The target is an IrrE N-terminal-like domain-containing protein from bacteria.

Target sequence: MKIPKRFRLMGHIINVVEEKRLAHERNWNGAALYDECLIQLLPISEQHPRAESKFEQTFCHELAHWLLYYAGGAVNHNLGGEYVHNNEEFVDLLGSLIHQAFDSMEFD

Starting minibinder sequence: MKKMSMEEFLESMSNLSDDETIVLIQYLVVGVALRSADDDNREEILAQYKNTVAEVRKFLKNNPDNKKLFRFLEAIISQ

This is the structural model for those sequences.
Amino acid sequence: MKIPKRFRLMGHIINVVEEKRLAHERNWNGAALYDECLIQLLPISEQHPRAESKFEQTFCHELAHWLLYYAGGAVNHNLGGEYVHNNEEFVDLLGSLIHQAFDSMEFD
Amino acid sequence: MKKMSMEEFLESMSNLSDDETIVLIQYLVVGVALRSADDDNREEILAQYKNTVAEVRKFLKNNPDNKKLFRFLEAIISQ
Repeated sequence: MKIPKRFRLMGHIINVVEEKRLAHERNWNGAALYDECLIQLLPISEQHPRAESKFEQTFCHELAHWLLYYAGGAVNHNLGGEYVHNNEEFVDLLGSLIHQAFDSMEFD
Repeated sequence: MKKMSMEEFLESMSNLSDDETIVLIQYLVVGVALRSADDDNREEILAQYKNTVAEVRKFLKNNPDNKKLFRFLEAIISQ
């Protein structure tokens, strides 16, 4: 799966950048920064080895944050009373299903 | 199931109006939320899902070029 360097969503350009400091400062594999129109991903390196599929799944997780940020309001009430884009369990489910669809669409 | 690359998916999404984008994302989100719905919420989420399907079908009737995108979203939900 090819990860984009940018994409348009809801009239904004969202940039996708690799950020090594995620490991040092936050111990995160990725981040969605809404006010900055940004997705940050921890790059694969000798210091932080990862399978390519895990790196791709991290992108789909951050993409799910963005989709829920714009349209998750429809289910906020039903999924815990807070903004669903902050619900990491639901974000992980949505992101995993998106990633699986790109990975497995050739099976059938 | 029709194959769609990430580049194709995001390009298709970028060609939608803001209103169309919201309708399609809501369809996806509510459809996935139905999978994790507890007993207390299932009927409400199912009603929301049926509404999102109806709204998506209105847009597809008016612009059939979006069929590939819709089927991809449907495949995400149905996994």

Nothing was tested at the bench; all structures and effects on binding are a model's predictions.

The first step assessed Met6→Leu in the binder's first helix, and the variant was predicted to perform like the starting design, which remained the baseline. Methionine had packed against the target's Met1, Phe59, Leu63 and Phe102. The shorter, branched leucine gave up Leu63 and reached Ile3 instead, apparently an even exchange of hydrophobic partners.

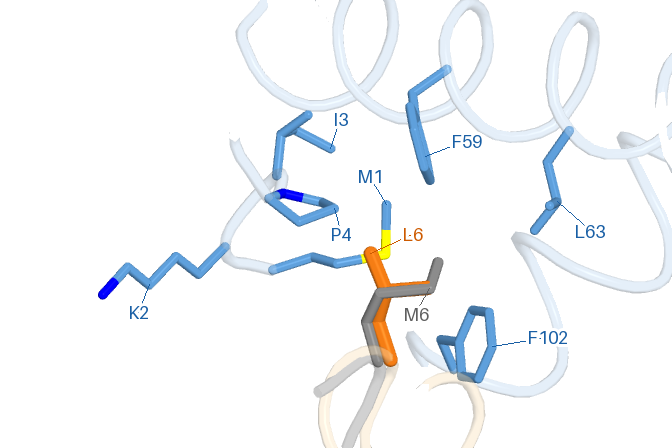
Met6→Leu beside target Met1, Ile3, Phe59, Leu63 and Phe102, with the old side chain gray, the new one orange and target residues blue. Throughout, dashed lines are the polar contacts of just the one model drawn; only those that persist from model to model count as bonds in the text.

Against the target, the variant with Gln26→Pro and Arg35→Tyr performed far worse than the baseline in prediction. Both positions lay in the second helix, where Gln26 had grazed the target's Ala71 and Ala74 and Arg35 had rested on its Leu97. The variant could not be placed on the target with confidence. Proline lacks the backbone NH that a helix needs and was a plausible cause, although the mutations were not tested separately.

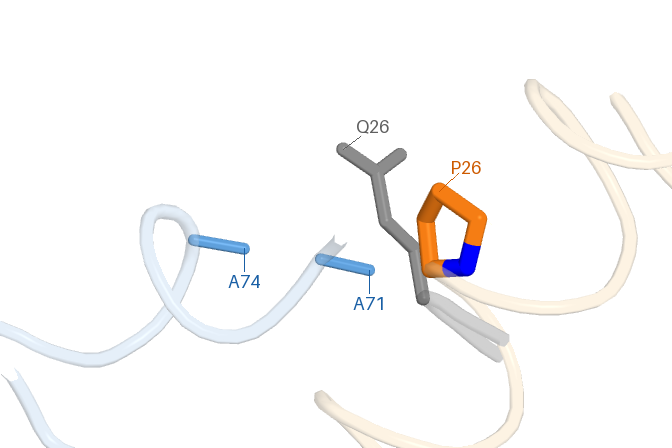
Gln26→Pro near target Ala71 and Ala74, with the variant laid onto the earlier design's pose.

The takeaway for Met1→Trp, at the binder's N-terminus, was that predicted binding held steady. Methionine had touched the target's Met105, whereas tryptophan lay against its Phe107, and binder Ser14 gained a backbone hydrogen bond to target Arg8. The terminal loop seemed able to swap one nonpolar partner for another, and the baseline was unchanged.

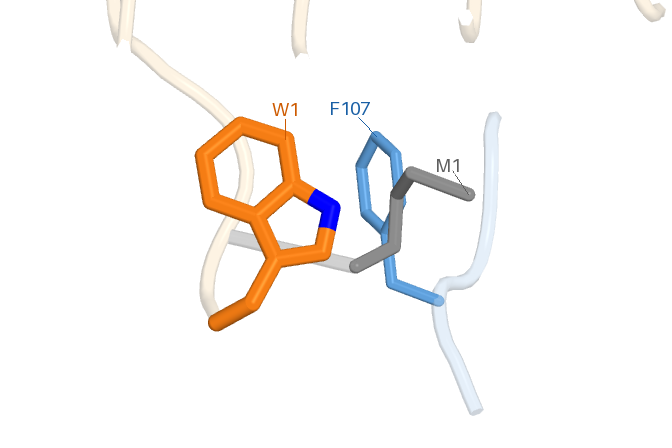
Met1→Trp beside target Phe107, with the old binder laid onto the new pose.

With Phe9→Tyr in the first helix and Ile25→Leu in the second, computed affinity fell far below the baseline. Each new side chain kept its predecessor's partners: target Phe102 for position 9, and Leu67 and Ala71 for position 25. Elsewhere, binder Leu10, Ile22 and Val32 lost target Pro4, Tyr70 and Leu94, respectively, while new contacts formed near the binder's N-terminus. Tyrosine's hydroxyl may have been costly in nonpolar surroundings, but the contacts did not single out either mutation.

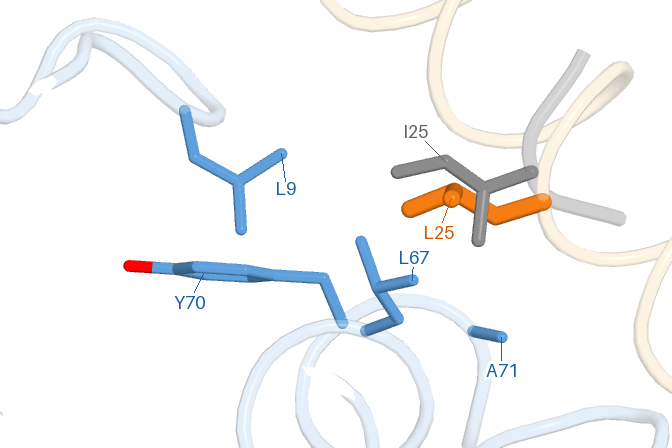
Ile25→Leu among target Leu9, Leu67, Tyr70 and Ala71.

Taken alone, Phe72→Leu in the fourth helix was expected to make binding much weaker than the baseline's. The phenyl ring had packed against the target's Ala101, Phe102 and Met105, but leucine made no lasting contact. The binder's second helix also lost packing on target Tyr70, Leu94 and Leu68, which suggested that the ring helped seat the binder as a whole.

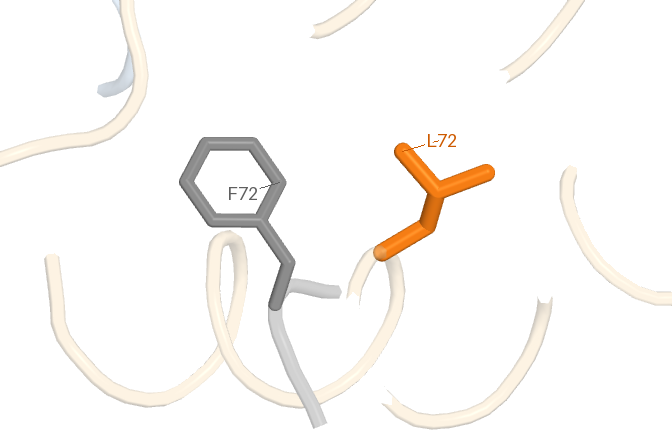
Phe72→Leu, with the old binder laid onto the new pose and no target residue near enough to be drawn.

For Ile25→Leu together with Val29→Ile, the predicted outcome was a gain of affinity, and this variant became the baseline. Leu25 again sat on the target's Leu67 and Ala71. Val29 had touched target Leu68, Val75 and Phe90; isoleucine, larger by a methylene, kept Leu68 and turned to Ala71 and Gly72. Such small residues leave room on a helix surface that a larger aliphatic group may fill. Binder Lys3 also gained a hydrogen bond to the backbone of target Phe102.

Neither mutation could be credited separately. The contacts with target Tyr70 and Leu94 lost in the fourth step vanished here too, so their loss alone could not explain that earlier result.

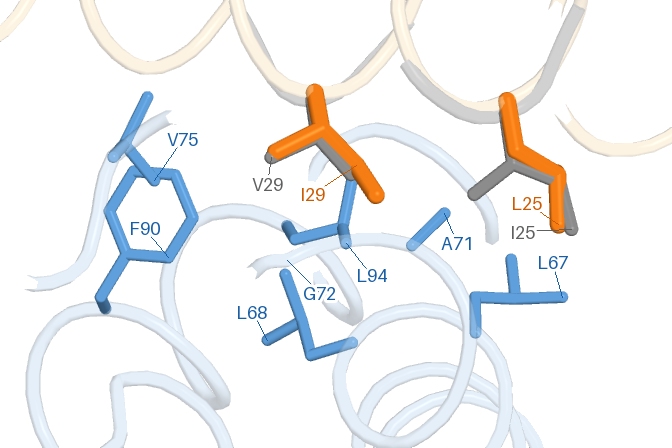
Val29→Ile and Ile25→Leu among target Leu67, Leu68, Ala71, Gly72, Val75, Phe90 and Leu94.

The next step assessed Ile45→Tyr in the third helix, and the modelled binder performed like the baseline, which stayed in place. Tyrosine kept isoleucine's contact with target Asn78 and extended to Val75. However, binder Ala33 lost Val75, and binder Lys3 and Asn41 lost hydrogen bonds to the target's backbone, perhaps cancelling the benefit.

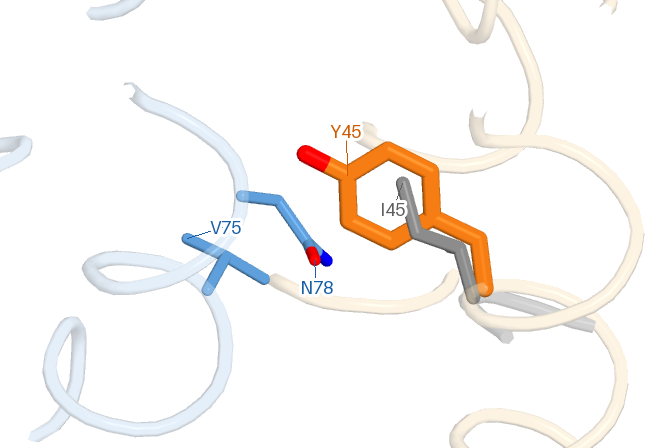
Ile45→Tyr beside target Val75 and Asn78.

The Thr21→Ser variant, altered in the second helix, was computed to perform on par with the baseline and was not kept. Threonine had packed against the target's Met10, which serine, lacking the methyl group, only brushed. That packing evidently contributed little.

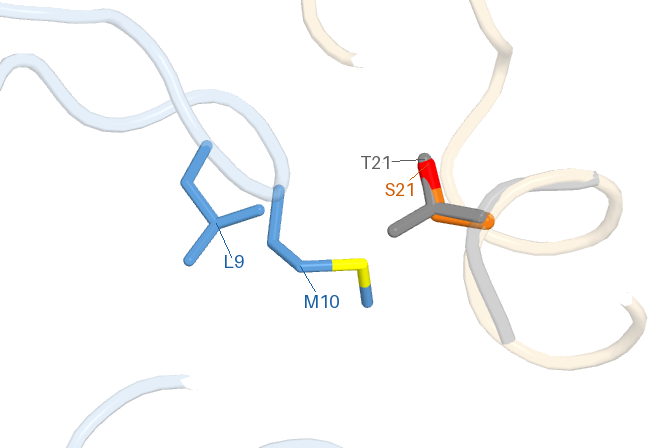
Thr21→Ser beside target Leu9 and Met10.

For Glu44→Ala in the third helix, predicted binding held steady, and the baseline stood. Alanine could not make glutamate's hydrogen bond to target Asn78. Binder Asn41 also lost a bond to that residue, but Gln48 formed one, and Ile29 gained packing on target Val75 and Phe90. The polar contacts around Asn78 appeared to be replaceable.

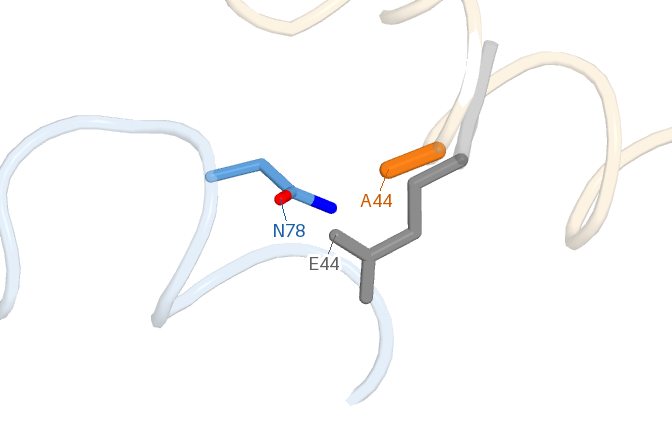
Glu44→Ala beside target Asn78.

When Met6→Leu was made in the design carrying Leu25 and Ile29, predicted affinity improved, and the variant became the baseline. As before, leucine exchanged target Leu63 for Ile3 while keeping Met1, Phe59 and Phe102. This time, binder Met1 and Lys3 gained packing on target Glu106, and binder Met4 on Phe107, although Lys3 lost its hydrogen bond and the binder's C-terminal end shed some packing. Since the same local exchange had been neutral earlier, the benefit seemed to depend on the rest of the binder, possibly on how its N-terminus met the target's C-terminal tail.

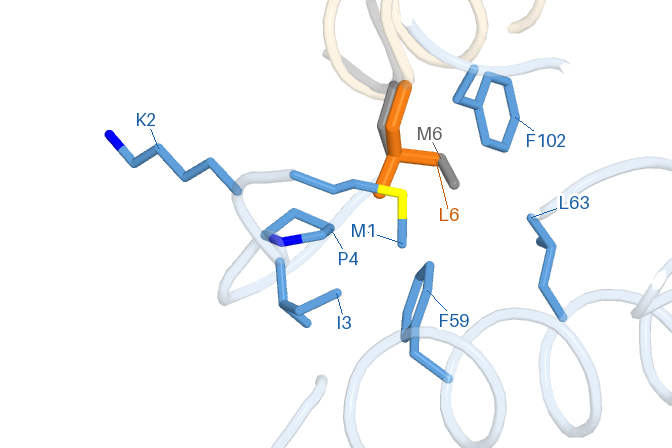
Met6→Leu among target Met1, Ile3, Phe59, Leu63 and Phe102.

Taken together, Leu6→Phe and Val32→Tyr were expected to bind the target far less tightly than the baseline did. No reliable pose emerged. Leu6 had occupied the patch around target Phe59 and Phe102, and Val32, in the second helix, had fitted against target Phe90, Leu93 and Leu97. A rigid aromatic ring may have overfilled either site, or both.

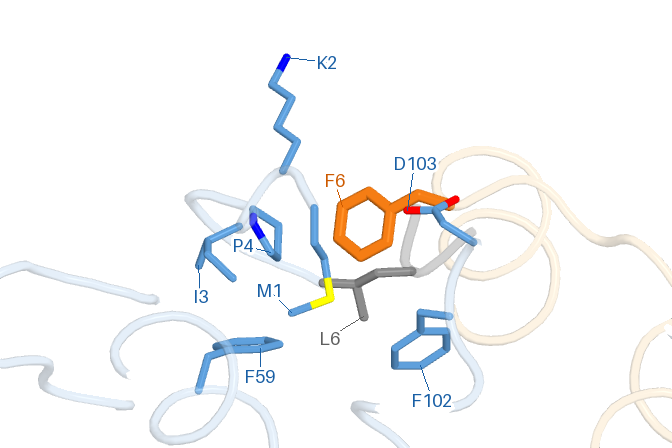
Leu6→Phe near target Met1, Ile3, Phe59, Phe102 and Asp103, with the variant laid onto the earlier design's pose.

For Arg35→Met with Gln79→Leu, the prediction was a large loss of affinity. Methionine packed on target Leu97, as arginine had. Gln79, the binder's C-terminal residue, had hydrogen-bonded to the target's Gln100 and the backbone of Leu97, while packing on both and on Met105. Leucine kept only the packing on Gln100. The pair thus removed a charge and an amide and reduced packing, but which change mattered was unresolved.

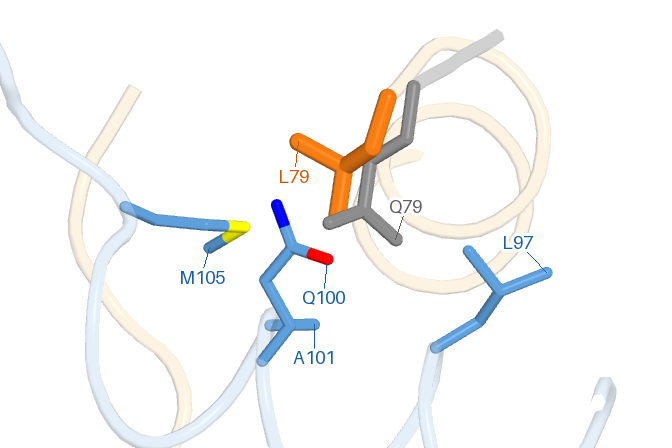
Gln79→Leu beside target Leu97, Gln100, Ala101 and Met105.

Another step assessed Leu25→Val, and the binder was predicted to underperform the baseline. Valine still touched target Leu67 and Ala71, but binder Ile29 shifted from target Gly72 to Val75, and Ala33 lost Val75. Being smaller than leucine or the original isoleucine, valine probably filled the site less completely.

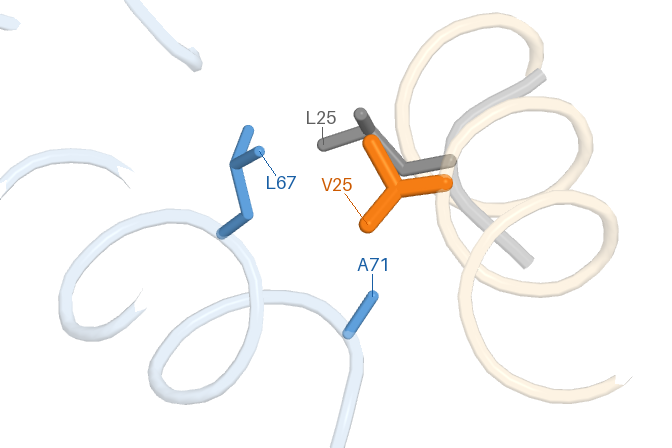
Leu25→Val beside target Leu67 and Ala71.

Against the target, the Glu44→Tyr variant performed on par with the baseline in prediction and was not carried forward. Tyrosine traded the hydrogen bond with target Asn78 for packing on His77, and binder Gln48 lost its bond to the backbone of target Ala74. With glutamate, alanine and tyrosine all tolerated, position 44 appeared to be a permissive edge of the interface.

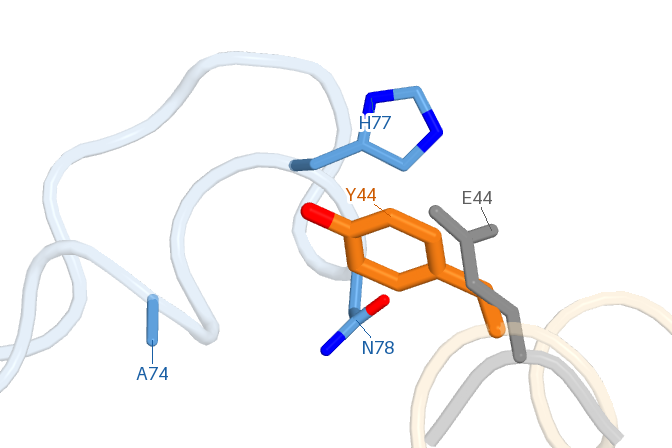
Glu44→Tyr near target Ala74, His77 and Asn78.

With Ser5→Asn, just before the first helix, and Phe72→Trp, modelled binding deteriorated sharply. Position 5 made only glancing contact with the target as either residue. Phe72 had packed on target Ala101, Phe102, Met105 and Phe107, whereas tryptophan retained only Phe107. Binder Lys2 and Lys3 also lost packing on the target's tail. The indole was the likelier cause, perhaps too large for a site that leucine had failed to fill, although a role for Asn5 was not excluded.

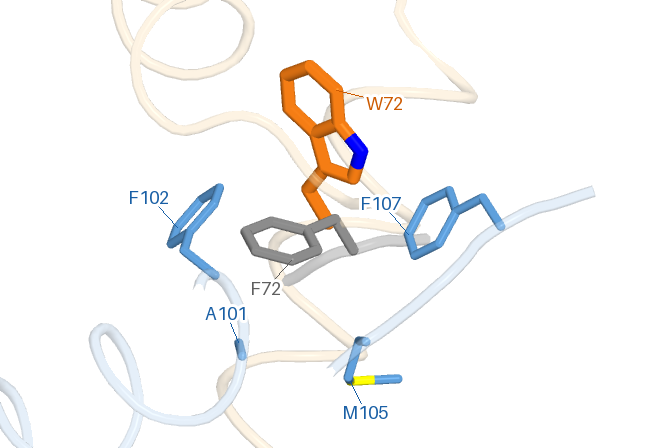
Phe72→Trp near target Ala101, Phe102, Met105 and Phe107.

Met4→His, in the N-terminal loop, diminished predicted affinity relative to the baseline. Methionine had packed on target Phe107 and made a backbone-to-backbone hydrogen bond with Asp103. Histidine did neither and merely grazed target Lys2. Binder Met1 and Lys2 lost their packing on Phe107 as well, and a new salt bridge from binder Glu7 to target Lys2 did not compensate. The flexible, nonpolar methionine had probably helped hold this loop against the target's tail.

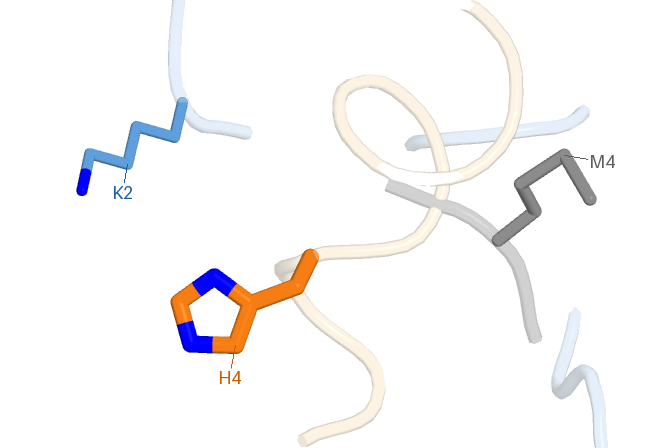
Met4→His beside target Lys2, with the old binder laid onto the new pose.

Taken alone, the Gln79→Trp variant was predicted to bind about as tightly as the baseline, which it did not replace. Tryptophan gave up glutamine's hydrogen bonds but packed on target Gln100, Ala101 and Met105. Those bonds were therefore dispensable, at least when a broad ring took their place, and their removal need not have caused the loss seen with Met35 and Leu79.

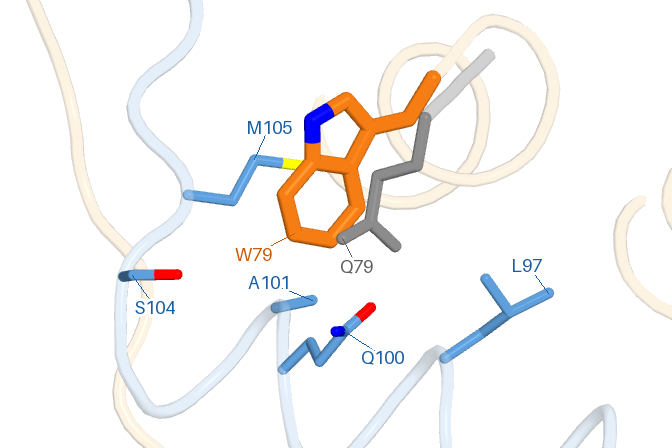
Gln79→Trp among target Leu97, Gln100, Ala101, Ser104 and Met105.

The best design overall carried Met6→Leu, Ile25→Leu and Val29→Ile. It was predicted to bind better than the starting design, and its interface was modelled with confidence.

Final sequence: MKKMSLEEFLESMSNLSDDETIVLLQYLIVGVALRSADDDNREEILAQYKNTVAEVRKFLKNNPDNKKLFRFLEAIISQ

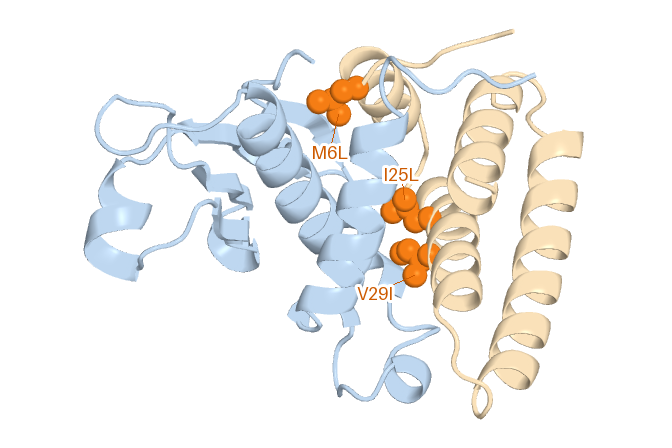
The whole final complex, with the target pale blue, the binder pale orange and the side chains that differ from the start as orange spheres.

For this target, the predictions favored closely sized hydrophobic side chains. In the binder's second helix, these were Leu25 and Ile29 together, against target Leu67, Leu68, Ala71 and Gly72, with the small Val32 against Phe90, Leu93 and Leu97. Around target Phe102, they favored the binder's Leu6, Phe9 and especially Phe72, while Met4 helped engage the tail at target Phe107. Binder positions 1, 21, 44 and 45 tolerated the changes tried, and position 79 accepted either glutamine's hydrogen bonds or tryptophan's broad packing.

The predictions argued against leucine at binder position 72, valine at 25 and histidine at 4. Proline within the second helix, larger aromatic residues at 6, 32 or 72, tyrosine at 9, replacements for Arg35 and leucine at 79 also warranted caution, although each was tested only alongside another mutation.